# Side-chain recognition between a minibinder and glutathione transferase

Target, glutathione transferase: MKLYEMASAPNPRRVRMFLAEKGLLDKVERIEIDLAKGENLSDDFSSKNPMKKVPVLELDDGSCISETTAICRYFEEQYPDSPSLLGDNANEKAIIEQWTRWIDFYLFTPIGMGFQHTSGYFKDRMNPIKEWGEDSIKAAIKFLDFLEQHLKDNEFIAYGRFTAADINAFCSVDFGKVVKLRVDDSRPHLKAWYEKIQARPSASV

Starting binder, 73 residues: GYKELALEYAKRMDGLPPLKKAFLDYVEEYARDVGSGEEDEEKLEEALPLIVYFFSYMLSEEDEEEYRRRERQ

The predicted pose of the binder on its target:
């Protein structure tokens, strides 16, 4: 199988961390797509994902799966003997999915909207709406404050163990750097959790 | 440092001139914030790969047309 990625990009990192934690990194050949050169715009790459984004998993039959959660679900189901990260029963699976969606909608997306709409650097390629960007940053801050309170009483995001929710939260919290929302002593429980995840071997793959 | 890293990324953008300009304008403004003491040089260097990733998905129609034109040559 082939994993099309950019090693420095936040979303491919979610898949690499997931595979590393399951001991499945050797199941994929990693193929670098240079987004700065526009390699995602090629007809060849666009045929694999019409959204023109990384990561993309290409199966041995040539079929392609995009979206990090979809790729991770494929590996969870295909390798049931590997350590479970998406839950062992209906309740666990639902709660981990709920956290994944919360993080994507209320943290990752608002960070991106904040950067797009509050910076002056995209006015030649979009219609920036400054108030929308400011509200998006406030929404991201509100979710970081929610995570801080949650992690006072919880060692991990979803359960008393490491799951895909921790991977998704870790990569999304780190993405806050683009809007200068950094992990620091103002949120000490978030910081302690972040450092614990950062210390895992999978965080550096 | 961050200046050398930014120039390496900008060189990769040579085939997408409008993207390259937007990225360099961002880096130039951030460099003024570093020079005034408002921002940390090390923090910019750490964030730069994520910033490049984000810029690379903010392509204009002109960027895409330029890419398509070069692919046809």
């Amino acid at each position: 199988m082939k994993l099309y990625e950019m090693a420095s990009a936040p979303n491919p990192r979610r898949v690499r961390m997931f595979l590393a934690e399951k001991g499945l990194l050797d199941k994929v050949e990693r193929i670098e797509i240079d987004l700065a050169k526009g390699e995602n715009l090629s007809d060849d790459f666009s045929s694999k994902n019409p959204m023109k984004k990384v990561p993309v998993l290409e199966l041995d039959d040539g079929s392609c799966i995009s979206e990090t959660t979809a790729i991770c679900r494929y590996f969870e189901e295909q390798y049931p003997d590997s350590p479970s990260l998406l839950g062992d029963n209906a309740n666990e699976k639902a709660i981990i999915e709920q956290w994944t969606r919360w993080i994507d909608f209320y943290l990752f997306t608002p960070i991106g909207m904040g950067f797009q709409h509050t910076s002056g650097y995209f006015k030649d390629r979009m219609n920036p709406i400054k108030e929308w960007g400011e509200d998006s940053i406030k929404a991201a801050i509100k979710f970081l404050d929610f995570l801080e309170q949650h992690l006072k009483d919880n060692e991990f995001i979803a359960y008393g163990r490491f799951t895909a929710a921790d991977i998704n939260a870790f990569c999304s919290v780190d993405f806050g750097k683009v809007v200068k929302l950094r992990v620091d002593d103002s949120r000490p429980h978030l910081k302690a959790w972040y450092e614990k995840i950062q210390a895992r071997p999978s965080a550096s793959v | 440092g961050y200046k050398e890293l930014a120039l390496e990324y900008a060189k990769r953008m040579d085939g997408l001139p409008p993207l390259k300009k937007a990225f360099l304008d961002y880096v130039e403004e951030y460099a003024r914030d570093v020079g005034s003491g408002e921002e940390d040089e090390e923090k910019l260097e750490e964030a730069l790969p994520l910033i490049v990733y984000f810029f690379s998905y903010m392509l204009s129609e002109e960027d895409e047309e330029e890419y398509r034109r070069r692919e046809r040559q």

The site centred on a largely nonpolar surface formed by target L35, F115, Y121, F122, F175 and V178, bordered by the basic target residues K52, K53, R125, K177, K180 and R182. Binder helix 3 lay across it, flanked by helices 2 and 4, while helix 1 touched target A36 and K37.

All structures and binding effects described here were computed, not measured. Each candidate was made from the parent sequence, the best design up to that point, and its edits were carried forward only where stated.

## 1. M13→R/L19→F

M13→R/L19→F was predicted to weaken binding. Binder M13 had rested against target A36, and binder L19 had only grazed target A36 and R125. Neither new side chain could be placed reliably, so the contacts offered no explanation, and neither edit could be blamed alone.

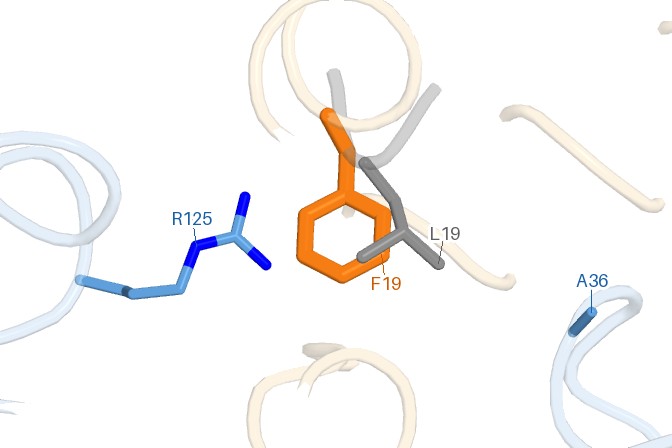
L19→F near target A36 and R125, with the old side chain gray, the new one orange and target residues blue. The close-ups each come from a single predicted structure, whose polar contacts are dashed; a bond that most other predictions lack is treated as absent in the text.

## 2. M58→F

M58→F left predicted affinity about the same. In helix 3, methionine had touched target Q116, F122 and M126. Phenylalanine lost M126 but kept the other two, along with a hydrogen bond to target R125 that came from the binder's backbone.

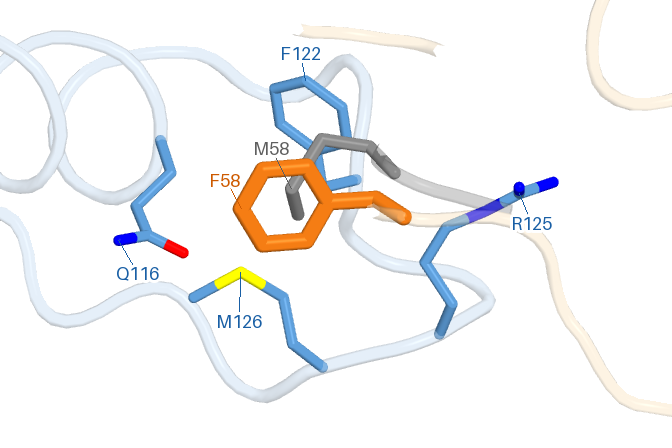
M58→F among target Q116, F122, R125 and M126.

## 3. E39→M

The E39→M candidate was level with the parent sequence by the score. The helix 3 glutamate had formed a salt bridge with target K180, whereas methionine found no lasting partner. That ion pair apparently contributed little, as often happens when water competes for the charges.

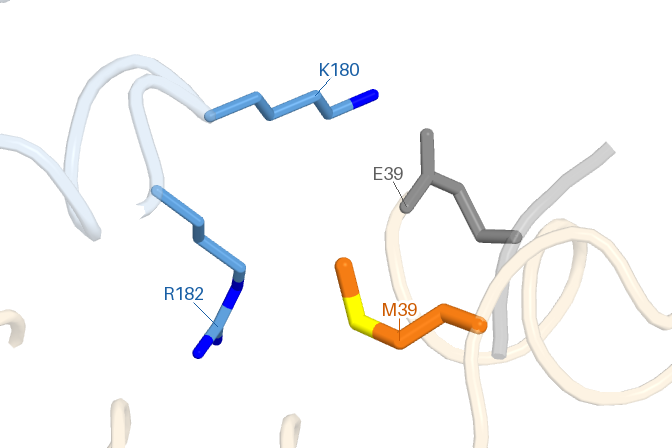
E39→M near target K180 and R182.

## 4. M58→Y

M58→Y had no appreciable effect on predicted binding. Tyrosine made the same contacts as phenylalanine and added a hydrogen bond to target Q116. The position seemed to accept several bulky side chains without rewarding the extra polar interaction.

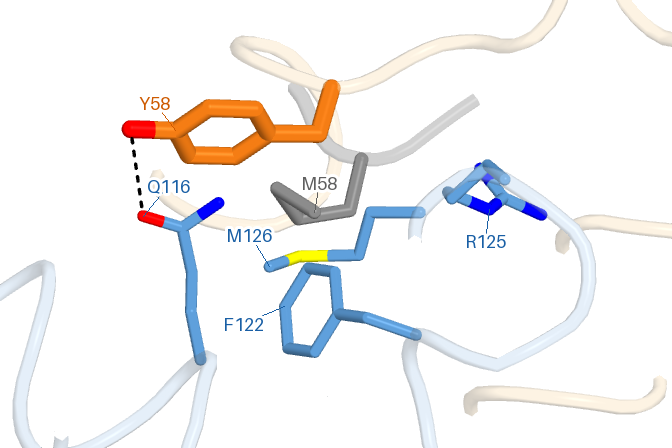
M58→Y with target Q116, F122, R125 and M126.

## 5. Y67→H

With Y67→H, predicted affinity held steady. The helix 4 tyrosine had lain against target G38, L41 and S42. Histidine gave up S42 but hydrogen-bonded to the backbone of target G38, plausibly an even exchange.

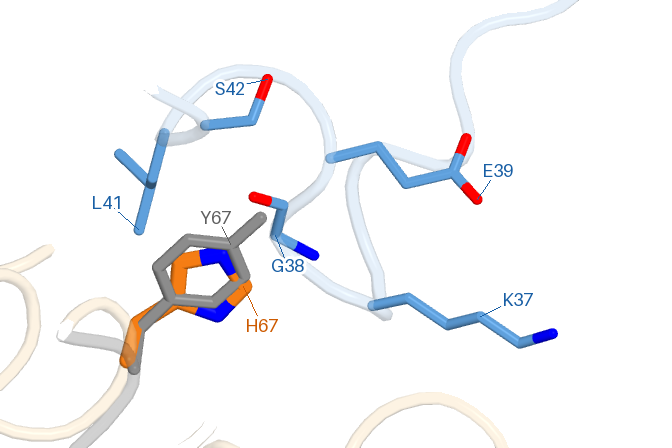
Y67→H beside target G38, L41 and S42.

## 6. E29→I

E29→I was predicted to diminish binding. From helix 2, glutamate had both touched target Y121 and hydrogen-bonded to it; isoleucine preserved only the packing. The lost bond may have mattered, and a new salt bridge between binder E46 and target R182 did not rescue the candidate.

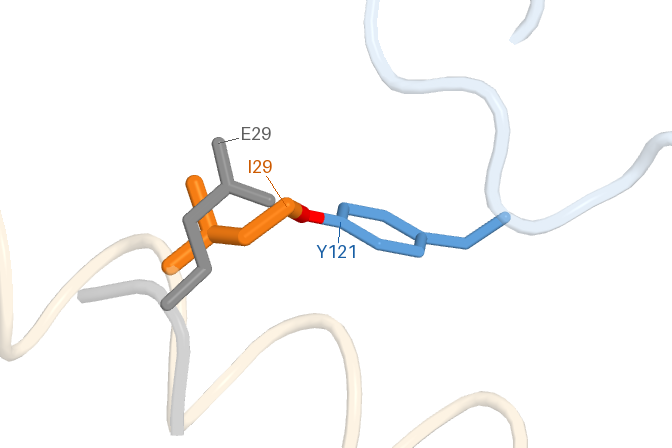
E29→I beside target Y121.

## 7. L19→D

Predicted affinity decreased with L19→D. Leucine had made only glancing contact with target A36 and R125, and the position of aspartate was uncertain, leaving the cause unresolved. Both candidates that replaced this leucine were inferior, so it may have supported the binder's own fold.

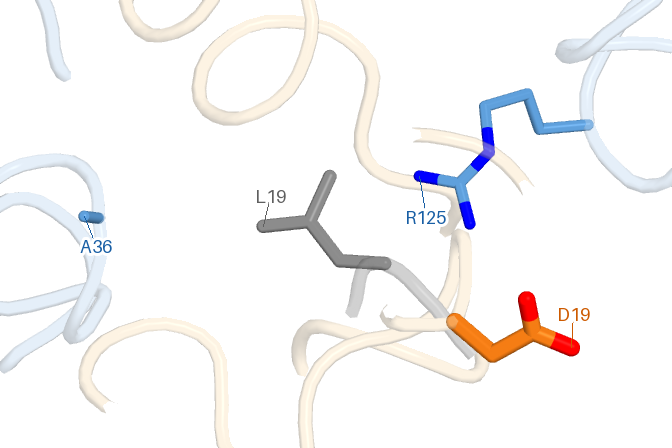
L19→D near target A36 and R125.

## 8. L16→F/F54→A

L16→F/F54→A was predicted to strengthen binding, and both edits entered the parent sequence. At binder loop position 16, a leucine that scarcely reached the target became a ring lying against target K37 and G38. In helix 3, binder F54 had contacted target G112, F115, Q116, F122 and F175, of which alanine kept only F115.

Binder Y26 and Y30 also gained hydrogen bonds to the target backbone at V178 and K177, respectively. Removing a bulky ring may have let the helices settle differently while the new ring secured the loop, but the two contributions were not separated.

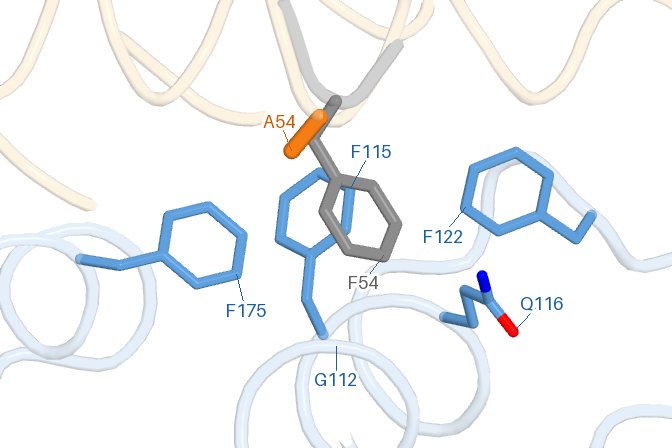
F54→A among target G112, F115, Q116, F122 and F175.

## 9. A47→Y

The A47→Y candidate was inferior by the score. Alanine in helix 3 had touched target K177, and tyrosine reached target R182 as well. Binder K43 and E46, however, lost their interactions with that arginine, suggesting that the ring displaced more useful partners.

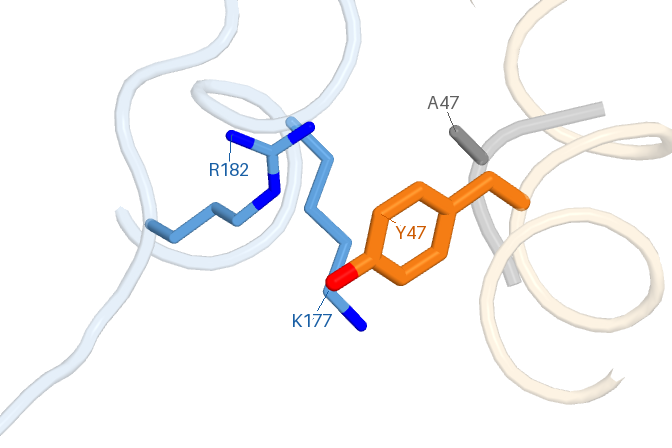
A47→Y beside target K177 and R182.

## 10. Y57→E

Predicted affinity increased with Y57→E, and the candidate became the parent sequence. The helix 3 tyrosine had packed against target L35 and K53 and hydrogen-bonded to the backbone of target V54. Glutamate still touched L35 and formed a salt bridge with K53. A complementary charge probably suited this basic patch better than an aromatic ring did.

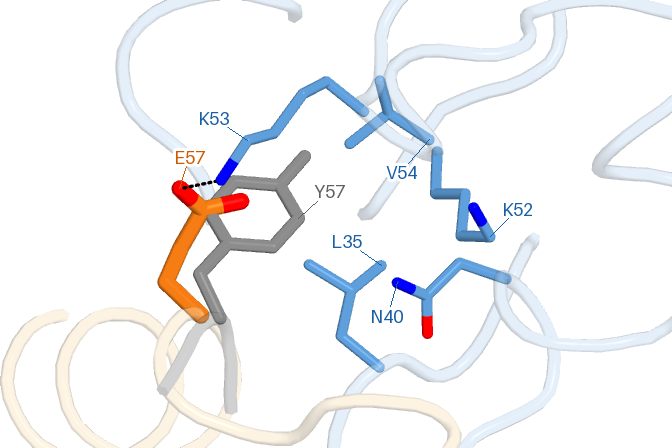
Y57→E with target L35, K52, K53 and V54.

## 11. A47→S/F55→L

Together, A47→S/F55→L were predicted to weaken binding. Serine traded alanine's contact with target K177 for a hydrogen bond to target R182, which again lost its salt bridge to binder E46. Leucine kept target F115 but exchanged target S119 and Y121 for F122. Either the disturbed ion pair or the missing ring could have been responsible.

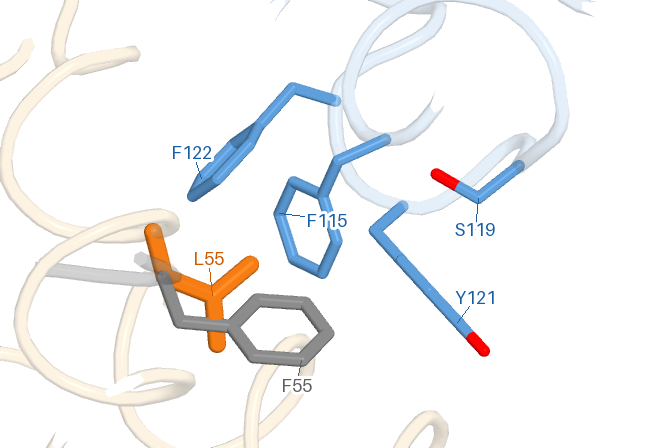
F55→L among target F115, S119, Y121 and F122.

## 12. Y26→F

Y26→F made little difference to predicted affinity. Removing the hydroxyl cost the hydrogen bond to the backbone of target V178, but the ring stayed against target F115 and S119 and also reached Y121. Aromatic packing appeared sufficient here.

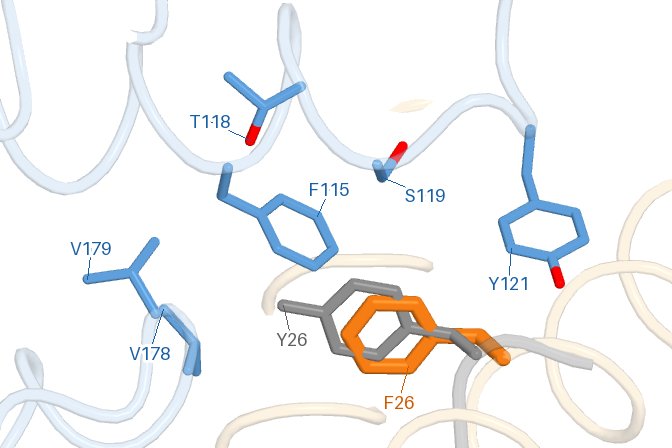
Y26→F with target F115, S119, Y121 and V178.

## 13. R12→Y

R12→Y decreased predicted affinity. In the parent sequence, this helix 1 arginine formed a salt bridge with target D34, whereas tyrosine only brushed target D34, A36 and K37. Binder F16 also lost contact with target G38, so the charge pair may have anchored this edge of the interface.

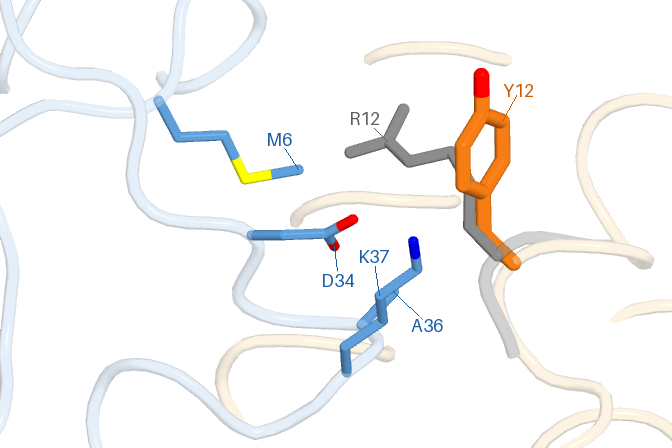
R12→Y near target D34, A36 and K37.

## 14. L50→Q

Predicted binding was essentially unchanged by L50→Q. Leucine in helix 3 had contacted target D174, F175 and K177. Glutamine remained against the last two and hydrogen-bonded to D174, perhaps repaying the cost of taking its amide out of water.

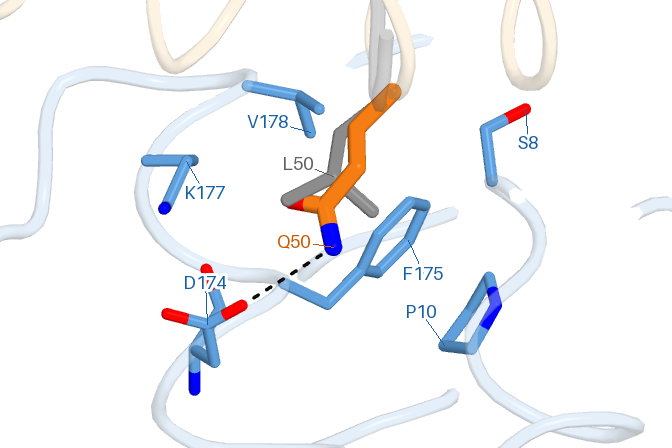
L50→Q among target D174, F175 and K177.

## 15. D33→A

The D33→A candidate roughly matched the parent sequence by the score. The helix 2 aspartate's salt bridge with target K180 gave way to simple packing. As with binder E39, an ion pair to this lysine seemed dispensable.

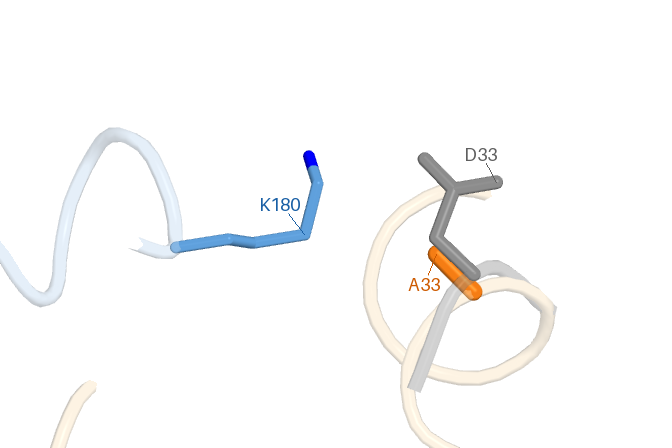
D33→A beside target K180.

## 16. K43→F

K43→F was predicted to boost binding and was carried into the parent sequence. The helix 3 lysine had engaged only target R182, through packing and a backbone hydrogen bond. Phenylalanine spread across target K177, K180, L181 and R182, although binder E46 lost its salt bridge to R182.

Lysine and arginine have long hydrocarbon stems on which a ring can rest. The gain plausibly came from covering these while removing a positive charge from an already positive neighbourhood.

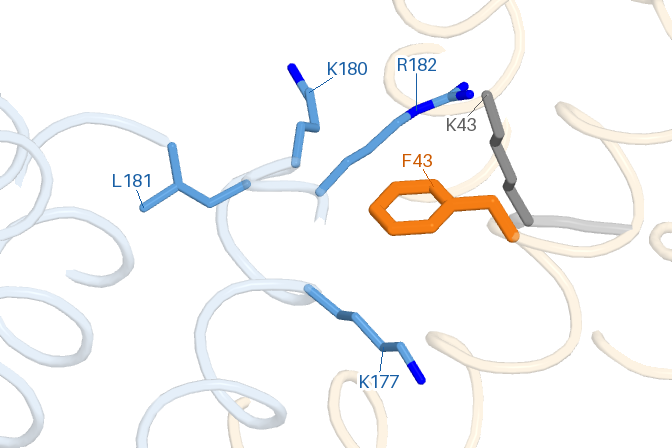
K43→F among target K177, K180, L181 and R182.

## 17. F16→H/M58→Y

Predicted affinity decreased sharply with F16→H/M58→Y. Histidine made no persistent contact where phenylalanine had covered target K37 and G38. Tyrosine hydrogen-bonded to target Q116 but lost methionine's packing against target R125 and M126. Since M58→Y alone had been neutral, histidine was the likelier cause, although that comparison involved an earlier parent sequence.

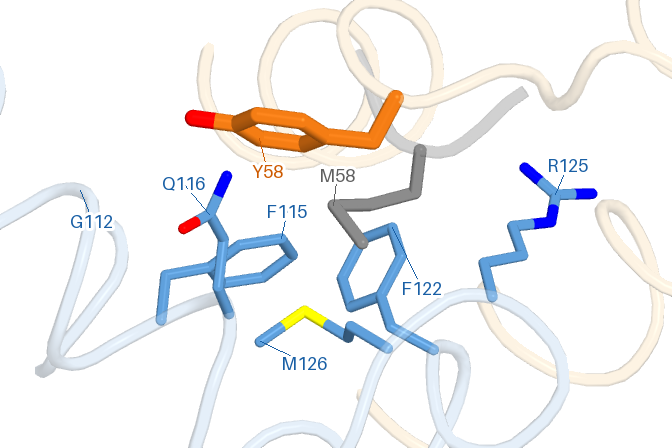
M58→Y amid target Q116, F122, R125 and M126.

## 18. F16→R

F16→R was predicted to diminish binding. Arginine abandoned the packing against target K37 and G38, hydrogen-bonded to the backbone of target L35, and brought its charge close to target R125. Repulsion may have contributed, but the loss shared with histidine pointed to the value of a nonpolar ring in this loop.

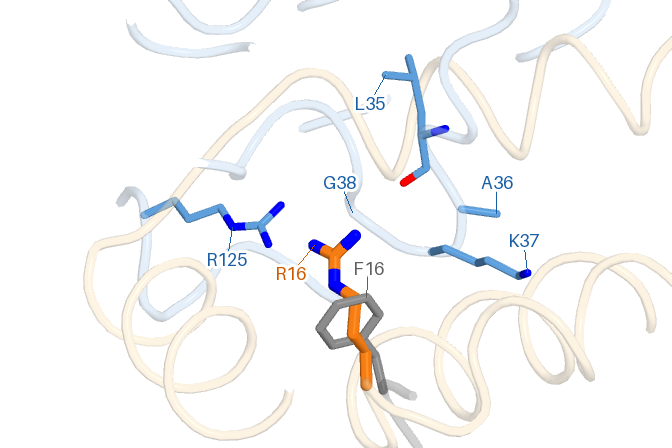
F16→R near target L35, K37, G38 and R125.

## The resulting design and the target's preferences

The best design carried L16→F/K43→F/F54→A/Y57→E and was far superior to the starting binder by the score, with a confidently modelled interface.

Final sequence: GYKELALEYAKRMDGFPPLKKAFLDYVEEYARDVGSGEEDEEFLEEALPLIVYAFSEMLSEEDEEEYRRRERQ

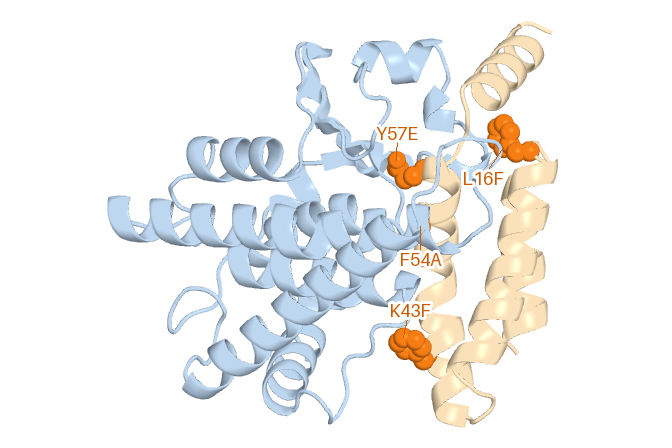
The final complex, with the target pale blue, the binder pale orange and side chains that differ from the start as orange spheres.

The predictions favored a binder whose helix 3 covered the target's nonpolar centre through Y53, F55 and M58, supported by an aromatic ring at 26 in helix 2. They favored phenylalanine at binder position 43, against the stems of the target's basic residues, and phenylalanine at 16 in combination with alanine at 54. Charge appeared most useful in two places: an acid at binder 57 facing target K53, and arginine at binder 12 facing target D34. Individual salt bridges to target K180 seemed optional, and binder positions 26, 50, 58 and 67 tolerated replacements that kept most of their packing.

On the binder, the predictions argued against polar or positive residues at 16, a bulky ring at 47, isoleucine in place of E29, and replacement of L19. An added hydrogen bond was no assurance of higher predicted affinity, particularly when it came at the expense of existing packing.